# A nanobody against a peroxiredoxin: the interface, loop by loop

## The surface the binder covers

The binder lies across a mixed patch of its target, a bacterial peroxiredoxin. The middle is greasy, built from valine, isoleucine and proline on strands and adjoining loops. Around it sit charged residues: arginines on more than one side, a glutamate near the centre and an aspartate towards one edge. Peroxiredoxins are enzymes that break down peroxides.

The target chain: MSGGAGVSGEAGSVPDTAPVVVLISADPRRSHRANEAMRIGLGVVAGENDVTFVLTGPGVHLLDADTDELVDGDDIARFRANLRALGIPFHVEADAIPSDADWNADRHEVVPITRERIAELVRQGRRFLAF

The starting nanobody: QVQLQESGGGLVQAGGSLRLSCAASGSTDDISSMGWYRQAPGKQRELVAAISTIGSIEYANSVKGRFTISRDNAANTVYLQMNSLKPEDTAVYYCNVRQYPSGSKKYDYWGQGTQVTVSS

Predicted complex (target, then binder):
């Protein structure tokens, strides 16, 4: 009697306060869209909504230690620091996590997530902002 | 909900070794870390060691070099190898699992505790 299906009828609906999913698949090494996603996601938090940041595919490079290699890297570094201070983790596609020792060397909180779990969030009717 | 099954405690002489294990079951999606805390009589519960799902490790200063934490992600099981045990390590050891099932809300689950007693 929990999760998406556990509270039936009125319980099958997603509450208005359910976290907004900010899905980031664009490669921050080549695109400004990851920075745009971070700015918008922090705006969601400022609007008193909770957020789930999900990094998939090349979006996982948002957590590269060397932000000088990222488009708008200074902004990304600042946004990551803000999320850490707020205790907000990144949900990261398990199969996309790089083997590089430098990936996530700054030790941001990471929650591994599968494509199946991401699909479950979609089926639950979460509000998604895709980048 | 996450259920935790701990094992491996007991009585050991100073200088000896013990290995604790903790298996998580139930709704185990979205676990970010697993670890061990301990509480000696009259003291606050304190971190001993934690390991993130991606392998990052933290140890209390008092156990560095003597204790080793490891994790079997497929089995959602965490292990604590405790070597060179001292009487000061005597405590109830609690398994902890941290989960973020949705959003930024953190959930901590605790095991029932297992007694470790180190005699001199």
């Amino acid at each position: 009697m929990s999760g998406g299906a556990g509270v039936s009828g009125e319980a099958g609906s997603v509450p208005d306060t359910a976290p907004v999913v900010v899905l980031i698949s664009a490669d921050p090494r080549r695109s400004h869209r990851a920075n745009e996603a971070m700015r918008i996601g922090l705006g969601v938090v400022a609007g008193e909504n909770d957020v789930t940041f999900v990094l998939t595919g090349p979006g996982v490079h948002l957590l590269d230690a060397d932000t000088d290699e990222l488009v708008d890297g200074d902004d990304i570094a600042r946004f990551r620091a803000n999320l850490r201070a707020l205790g907000i983790p990144f949900h990261v596609e398990a199969d996309a996590i790089p083997s590089d020792a430098d990936w996530n060397a700054d030790r941001h909180e990471v929650v591994p997530i599968t494509r199946e779990r991401i699909a479950e969030l979609v089926r639950q009717g979460r509000r998604f902002l895709a980048f | 909900q996450v259920q935790l099954q701990e094992s491996g405690g007991g009585l050991v002489q100073a200088g000896g070794s013990l290995r604790l294990s903790c298996a998580a079951s139930g709704s185990t999606d979205d676990i970010s870390s697993m670890g061990w805390y301990r509480q000696a009589p009259g003291k606050q519960r304190e971190l001993v060691a934690a390991i993130s799902t991606i392998g990052s490790i933290e140890y209390a200063n008092s156990v560095k070099g003597r204790f080793t934490i490891s994790r079997d992600n497929a089995a959602n099981t965490v292990y604590l190898q405790m070597n060179s045990l001292k009487p000061e390590d005597t405590a109830v050891y609690y398994c902890n699992v941290r989960q973020y099932p949705s959003g930024s809300k953190k959930y901590d689950y605790w095991g029932q505790g297992t007694q470790v007693t180190v005699s001199s």

Everything reported here, poses and outcomes alike, was computed by a structural model; the effects are likely, but none has been checked by experiment. Residues are counted sequentially along each chain, not by an antibody numbering scheme.

In the starting pose, the binder's first loop placed Asp30 in a salt bridge with the target's Arg117 and Ser32 in a hydrogen bond with its Glu109, while Asp29 sat close to Glu120, a like charge. In the second loop, Thr53 packed on Pro112 and Ile54 on Val110. In the third, Tyr100 packed on Pro89, Glu109 and Val111, and Ser104 bonded to Asp50 and packed on Ile88. Backbone hydrogen bonds ran from Tyr100 to His91, Pro101 to Arg117, Gly103 to Thr52 and Ser104 to Asp50.

## First and second loops: Val110 and Arg117

Trial 1 put histidine in place of Ile54, the second-loop residue resting on the target's Val110. The mutation ranked far worse, and the incumbent stayed. The model could not settle on a pose for the variant, so there are no new contacts to read. Histidine is more polar than isoleucine, which probably suits a valine surface poorly.

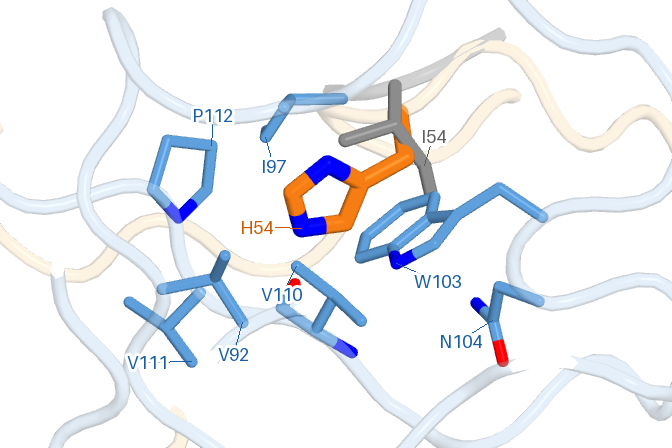
Binder Ile54 (gray) and His54 (orange) near target residues Val92, Ile97, Trp103, Asn104, Val110, Val111 and Pro112 (blue), with the variant laid onto the earlier pose. Throughout, dashed lines are the polar contacts of just the one model drawn; some don't hold up in repeat predictions, and the text doesn't count them.

Trial 2 placed lysine in place of Asp30, the first-loop partner of the target's Arg117. By the model, this variant was far less likely to bind, and it was dropped. Again no reliable pose emerged. The likely reason is charge: lysine would set positive against positive where there had been a salt bridge.

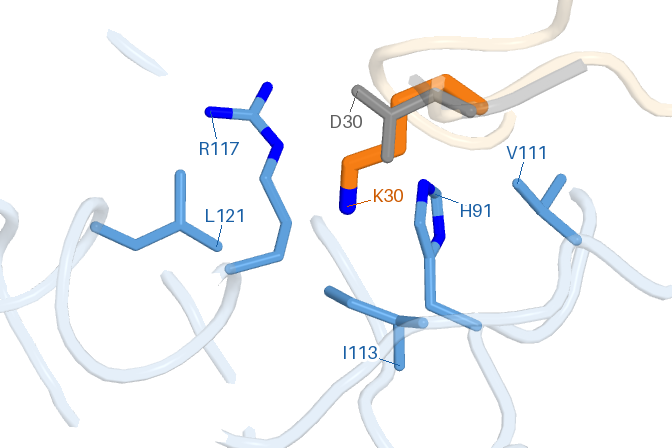
Asp30 replaced by lysine, laid onto the earlier pose, with the target's His91, Val111, Ile113, Arg117 and Leu121.

Trial 3 used tyrosine in place of Asp29, the neighbour that had sat near the target's Glu120. It outperformed the incumbent in silico and replaced it. Tyr29 packed on the target's Arg117, and the binder's Ile54 now also reached Pro112. Removing a negative charge from beside Glu120 probably helped, though the same mutation also brought the new packing, so the two effects cannot be separated.

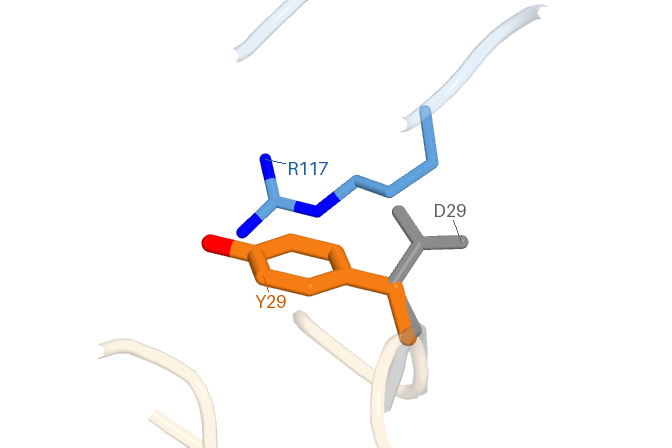
Asp29 replaced by tyrosine, beside the target's Arg117.

## Third loop: Asp50, Thr52 and Arg126

Trial 4 tested glycine in place of Ser102, which had made only slight contact with the target's Pro19, Asp50, Thr52 and Arg126. The modelled interface improved, and the mutation was carried forward. Gly102 formed backbone hydrogen bonds to Thr52 and Arg126, while those from Pro101 to Arg117 and Gly103 to Thr52 disappeared. Glycine's flexibility may have allowed this exchange.

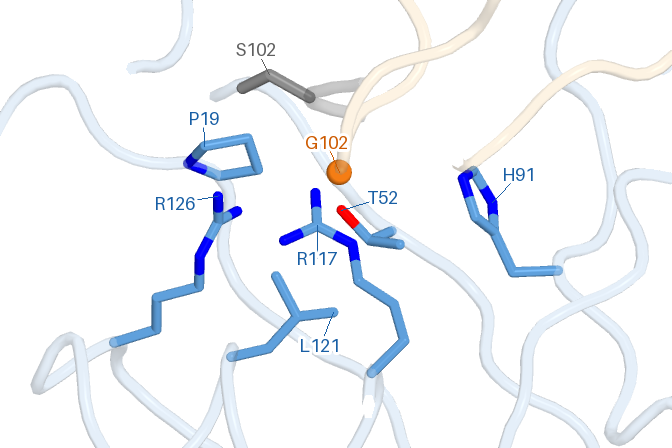
Ser102 replaced by glycine, with the target's Pro19, Thr52, His91, Arg117, Leu121 and Arg126.

Trial 5 introduced leucine in place of Ser104. The serine had hydrogen-bonded to the target's Asp50 through both side chain and backbone, shared a backbone bond with Val51 and packed on Ile88. The variant was predicted to bind far more weakly, so the incumbent stood. The pose moved, leaving Leu104 against the target's Ala18 and Pro19. Tyr100 exchanged its backbone bond to His91 for a hydrogen bond to Glu109, and Gly103 regained Thr52 as Gly102 lost it. Leucine's side chain cannot hydrogen-bond, which probably cost the hold on Asp50.

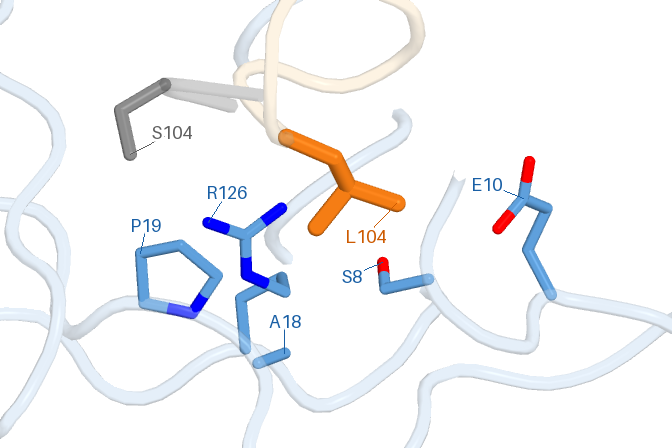
Ser104 replaced by leucine, the old binder laid onto the new pose, with the target's Ser8, Glu10, Ala18, Pro19 and Arg126.

## Changes spread across the loops

Trial 6 combined three mutations: tyrosine in place of Asp30, leucine in place of Ile54 and isoleucine in place of Gly102. The old residues had supplied the Arg117 salt bridge, packing on Val110 and Pro112, and backbone bonds to Thr52 and Arg126. Together they ranked far worse, and none was kept. Yet nonpolar contact grew: Tyr30 lay on the target's His91, Val111, Ile113 and Arg117; Leu54 on Ile97, Trp103, Val110 and Pro112; Ile102 on Thr52, His91 and Leu121. Gly103 also bonded to Thr52. Against that, Ser104 lost its bonds to Asp50 and its packing on Ile88. Losing polar and charged partners may have outweighed the added packing, but the blame cannot be divided.

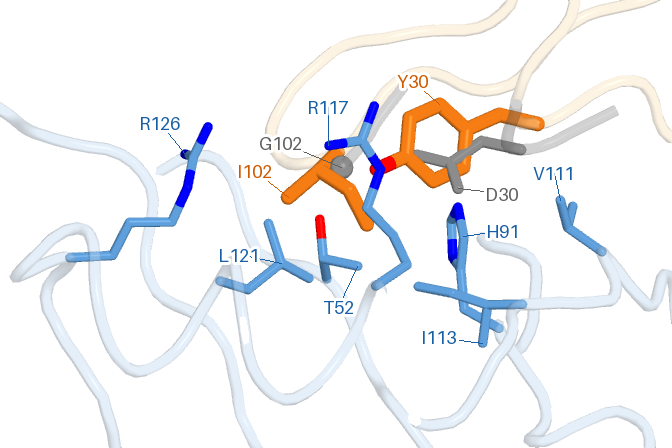
Asp30 replaced by tyrosine and Gly102 by isoleucine, with the target's Thr52, His91, Val111, Ile113, Arg117, Leu121 and Arg126.

Trial 7 joined valine in place of Pro101, glycine in place of Ser104 and histidine in place of Tyr107. Pro101 had only grazed the target's Arg117, Ser104 held Asp50, and Tyr107 had no lasting contact with the target. The model judged this variant much less likely to bind, and the incumbent remained. It gave no dependable pose. Glycine has no side chain with which to bond to Asp50, a plausible part of the loss, though the trial does not isolate it.

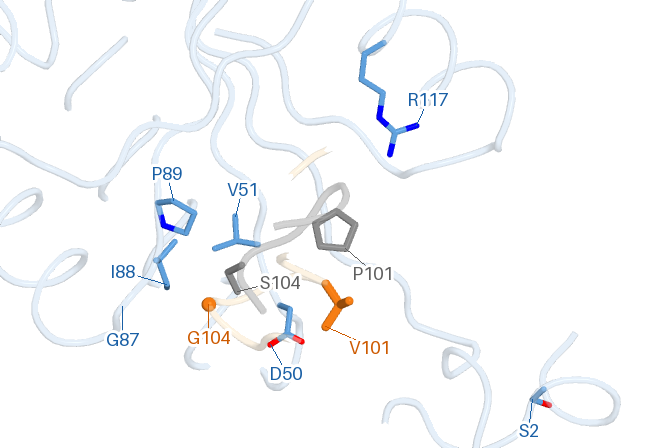
Pro101 replaced by valine and Ser104 by glycine, with the target's Ser2, Asp50, Val51, Gly87, Ile88, Pro89 and Arg117.

## The greasy centre and Glu109

Trial 8 returned to the second loop with tyrosine in place of Ile54, which was packing on the target's Val110 and Pro112. The variant ranked about level with the incumbent, which was retained. Tyr54 kept both contacts, added packing on Trp103 and hydrogen-bonded to Asn104. Those additions look favorable, so the contacts do not explain the lack of a gain.

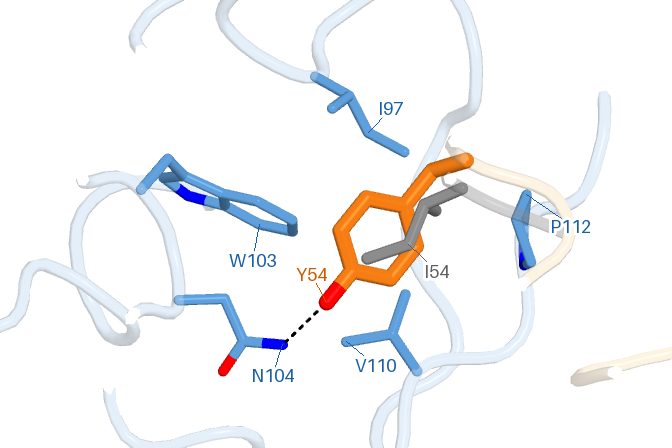
Ile54 replaced by tyrosine, with the target's Ile97, Trp103, Asn104, Val110 and Pro112.

Trial 9 put glycine in place of Arg98, a third-loop residue in a salt bridge with the target's Glu109. It underperformed the incumbent in silico and was set aside. Gly98 made no steady contact, and Ser32 stopped packing on Glu109. The simplest reading is that an uncharged residue left Glu109 without its ionic partner.

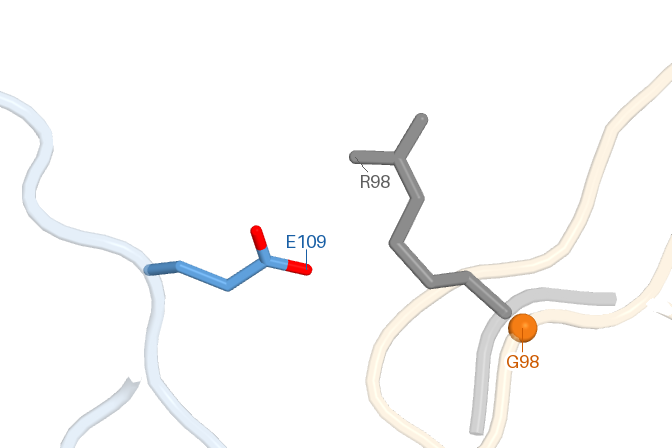
Arg98 replaced by glycine, beside the target's Glu109.

## Serines, glycine and the Asp50 edge

Trial 10 brought phenylalanine in place of Ser32, aspartate in place of Gly102 and valine in place of Ser104. The first had touched the target's Glu109, the second Thr52 and Arg126, the third Asp50, Val51 and Ile88. The predicted binding was far weaker, and the incumbent held. No trustworthy pose was found. Phenylalanine and valine lack the hydrogen-bonding side chains of the serines they replaced, which may have contributed.

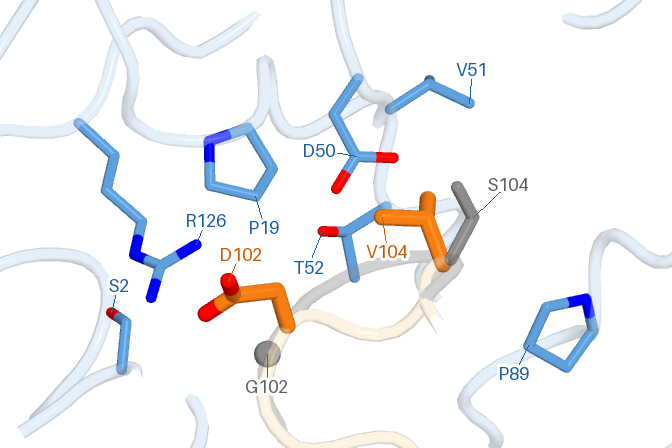
Gly102 replaced by aspartate and Ser104 by valine, laid onto the earlier pose, with the target's Ser2, Pro19, Asp50, Val51, Thr52, Pro89 and Arg126.

Trial 11 paired threonine in place of Ser32 and phenylalanine in place of Ile54 with glutamate in place of Lys105. The serine had bonded to the target's Glu109, the isoleucine packed on Val110 and Pro112, and the lysine only brushed Asp50. This set ranked far worse and was rejected, despite apparently rich contacts. Thr32 bonded to Glu109 and to the backbone of Val110, and Phe54 packed on Ala94, Ile97, Val110, Val111 and Pro112. Glu105 stayed on the fringe of Asp50, where its like charge may have hurt; the trial cannot confirm that.

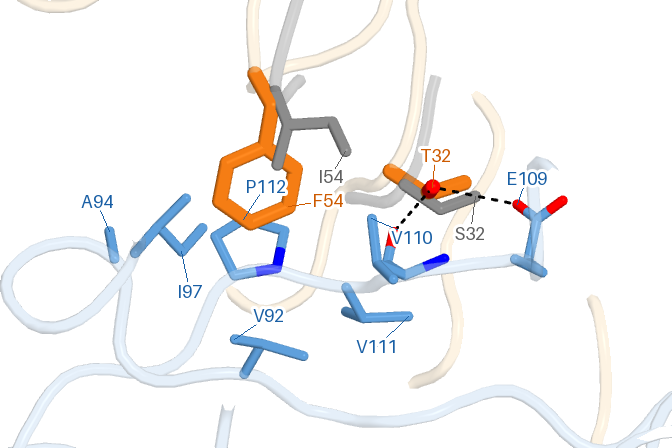
Ser32 replaced by threonine and Ile54 by phenylalanine, with the target's Val92, Ala94, Ile97, Glu109, Val110, Val111 and Pro112.

Trial 12 tried aspartate in place of Ser104, again at the contact with the target's Asp50, Val51 and Ile88. The modelled interface deteriorated, and the incumbent was unchanged. Asp104 kept the backbone bond to Asp50 and packed against it, but the serine's side-chain bond was gone. Two negative charges side by side probably repelled each other.

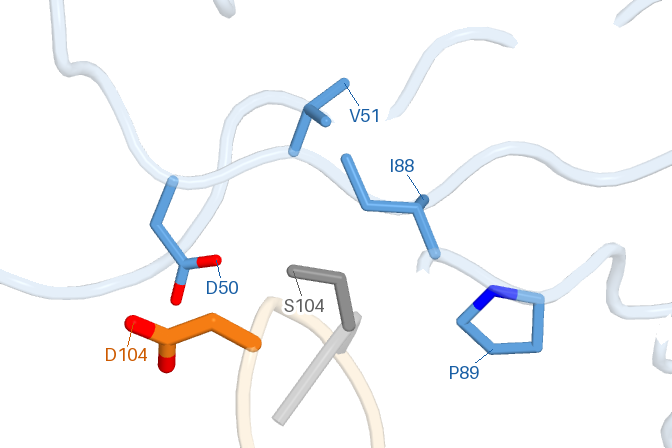
Ser104 replaced by aspartate, with the target's Asp50, Val51, Ile88 and Pro89.

Trial 13 placed arginine in place of Gly102, whose backbone bonded to the target's Thr52 and Arg126. By the model it was far less likely to bind, and it was discarded. Arg102 did form a salt bridge with Asp50, and Tyr100 gained a hydrogen bond to Glu109. In exchange, Gly102's two bonds, Ser104's bonds to Asp50 and Tyr100's backbone bond to His91 were lost. The large side chain probably disturbed a closely fitted loop.

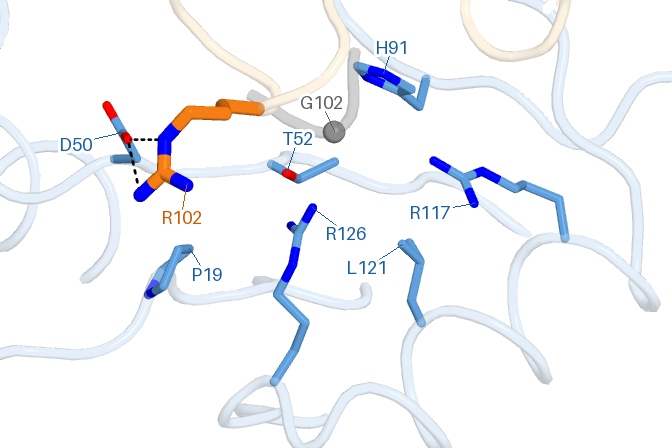
Gly102 replaced by arginine, with the target's Pro19, Asp50, Thr52, His91, Arg117, Leu121 and Arg126.

## Third loop: Pro89 and Thr52

Trial 14 set leucine in place of Tyr100, which packed on the target's Pro89, Glu109 and Val111 and made a backbone bond to His91. The variant was predicted to bind more weakly, leaving the incumbent in place. Leu100 kept all those contacts, but the pose shifted. Arg98 packed on Glu109, and Pro101 and Gly103 bonded through their backbones to Arg117 and Thr52. Ser32's packing on Glu109, Gly102's bond to Thr52 and Ser104's packing on Ile88 were lost. Leucine has no aromatic ring, which may matter here, although the direct contacts do not show why.

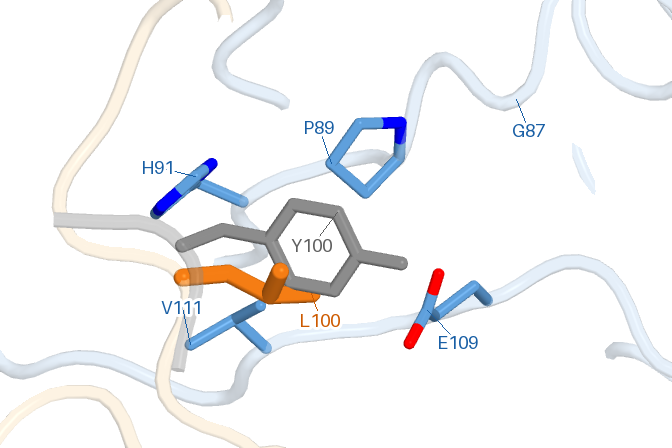
Tyr100 replaced by leucine, with the target's Gly87, Pro89, His91, Glu109 and Val111.

Trial 15 substituted tyrosine in place of Gly102, at the backbone bonds to the target's Thr52 and Arg126. It ranked worse, and the incumbent stayed. Tyr102 made only glancing contact with Asp50, Thr52 and Leu121. Pro101 and Gly103 gained backbone bonds to Arg117 and Thr52, but Tyr29 came off Arg117. Side-chain bulk is again the likely difficulty.

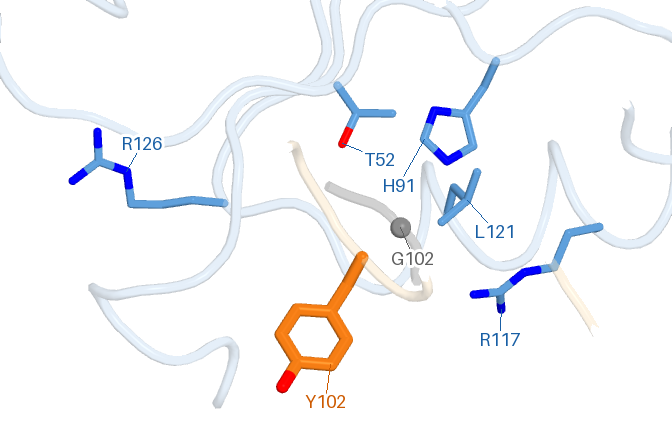
Gly102 replaced by tyrosine, with the target's Thr52, His91, Arg117, Leu121 and Arg126.

## Loop edges: Arg107 and Asp50

Trial 16 made three mutations: isoleucine in place of Thr28, asparagine in place of Ser56 and aspartate in place of Glu58. None of the old residues had a steady contact with the target. The combination outperformed the incumbent in silico and took its place. Asn56 packed on the target's Arg107 and Asp58 formed a salt bridge with it; Ile28 still touched nothing steadily. Pairing opposite charges at Arg107 probably helped, but the three were never tested apart.

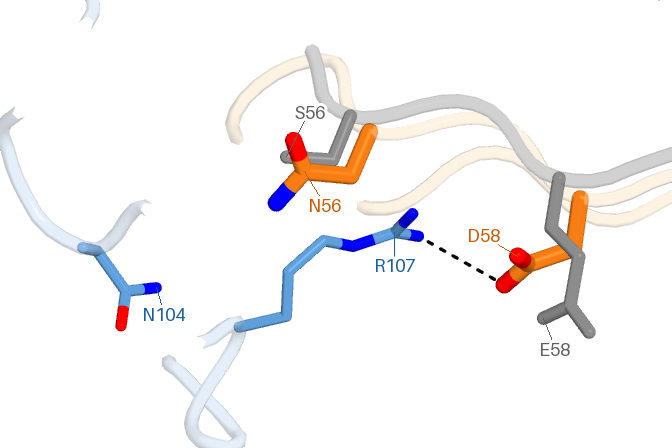
Ser56 replaced by asparagine and Glu58 by aspartate, with the target's Asn104 and Arg107.

Trial 17 tested asparagine in place of Lys105, which only skirted the target's Asp50. The outcome was essentially level, so the incumbent was kept. Asn105 stayed equally peripheral. Asp30 gained packing on Arg117 and Pro101 a backbone bond to it, while Gly102 lost its bonds to Thr52 and Arg126. These changes may roughly cancel.

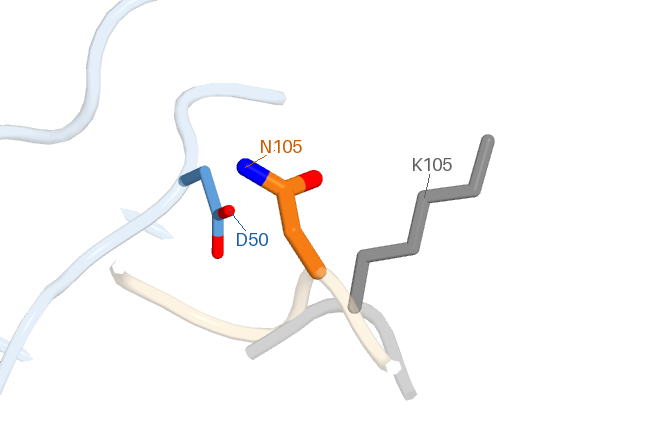
Lys105 replaced by asparagine, beside the target's Asp50.

## The assembled interface

The overall best was the design from trial 16, which ranked far better than the start and had a confidently modelled interface. It carried isoleucine at 28, tyrosine at 29, asparagine at 56, aspartate at 58 and glycine at 102.

The final nanobody: QVQLQESGGGLVQAGGSLRLSCAASGSIYDISSMGWYRQAPGKQRELVAAISTIGNIDYANSVKGRFTISRDNAANTVYLQMNSLKPEDTAVYYCNVRQYPGGSKKYDYWGQGTQVTVSS

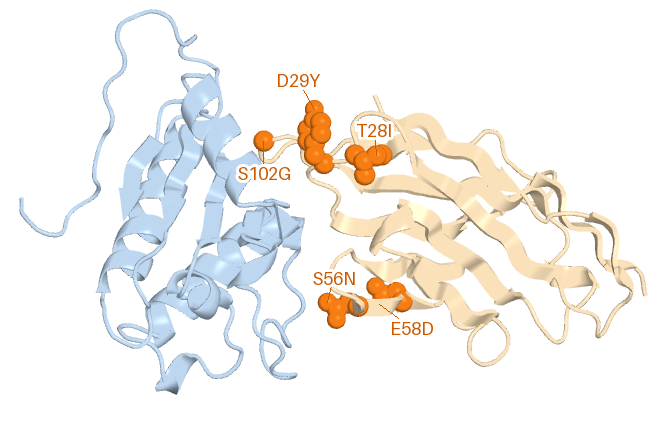
The whole final complex, target pale blue and binder pale orange, with side chains that differ from the start as orange spheres.

## What this target wants from a binder

The predictions favor matching charge around the rim. The target's Arg117 wants an acid at binder position 30, where lysine was heavily penalized, with an aromatic residue at 29. Its Glu109 wants arginine at 98. Its Arg107 appears to welcome aspartate at 58 beside asparagine at 56, though that evidence comes from a combined trial.

Over Val110 and Pro112, position 54 suits isoleucine or tyrosine about equally; histidine fared badly, and leucine and phenylalanine appeared only in losing combinations. At 100, tyrosine is preferred to leucine.

Beside Asp50, the predictions favor serine at 104. Leucine and aspartate failed there alone; glycine and valine failed only in company. Position 102 favors glycine: serine, arginine and tyrosine each ranked below it, and isoleucine and aspartate sat in losing sets. Position 105 tolerates lysine or asparagine, while glutamate remains suspect but unisolated. Above all, avoid bulk at 102 and added negative charge near Asp50, and do not assume that more contacts mean a better predicted binder.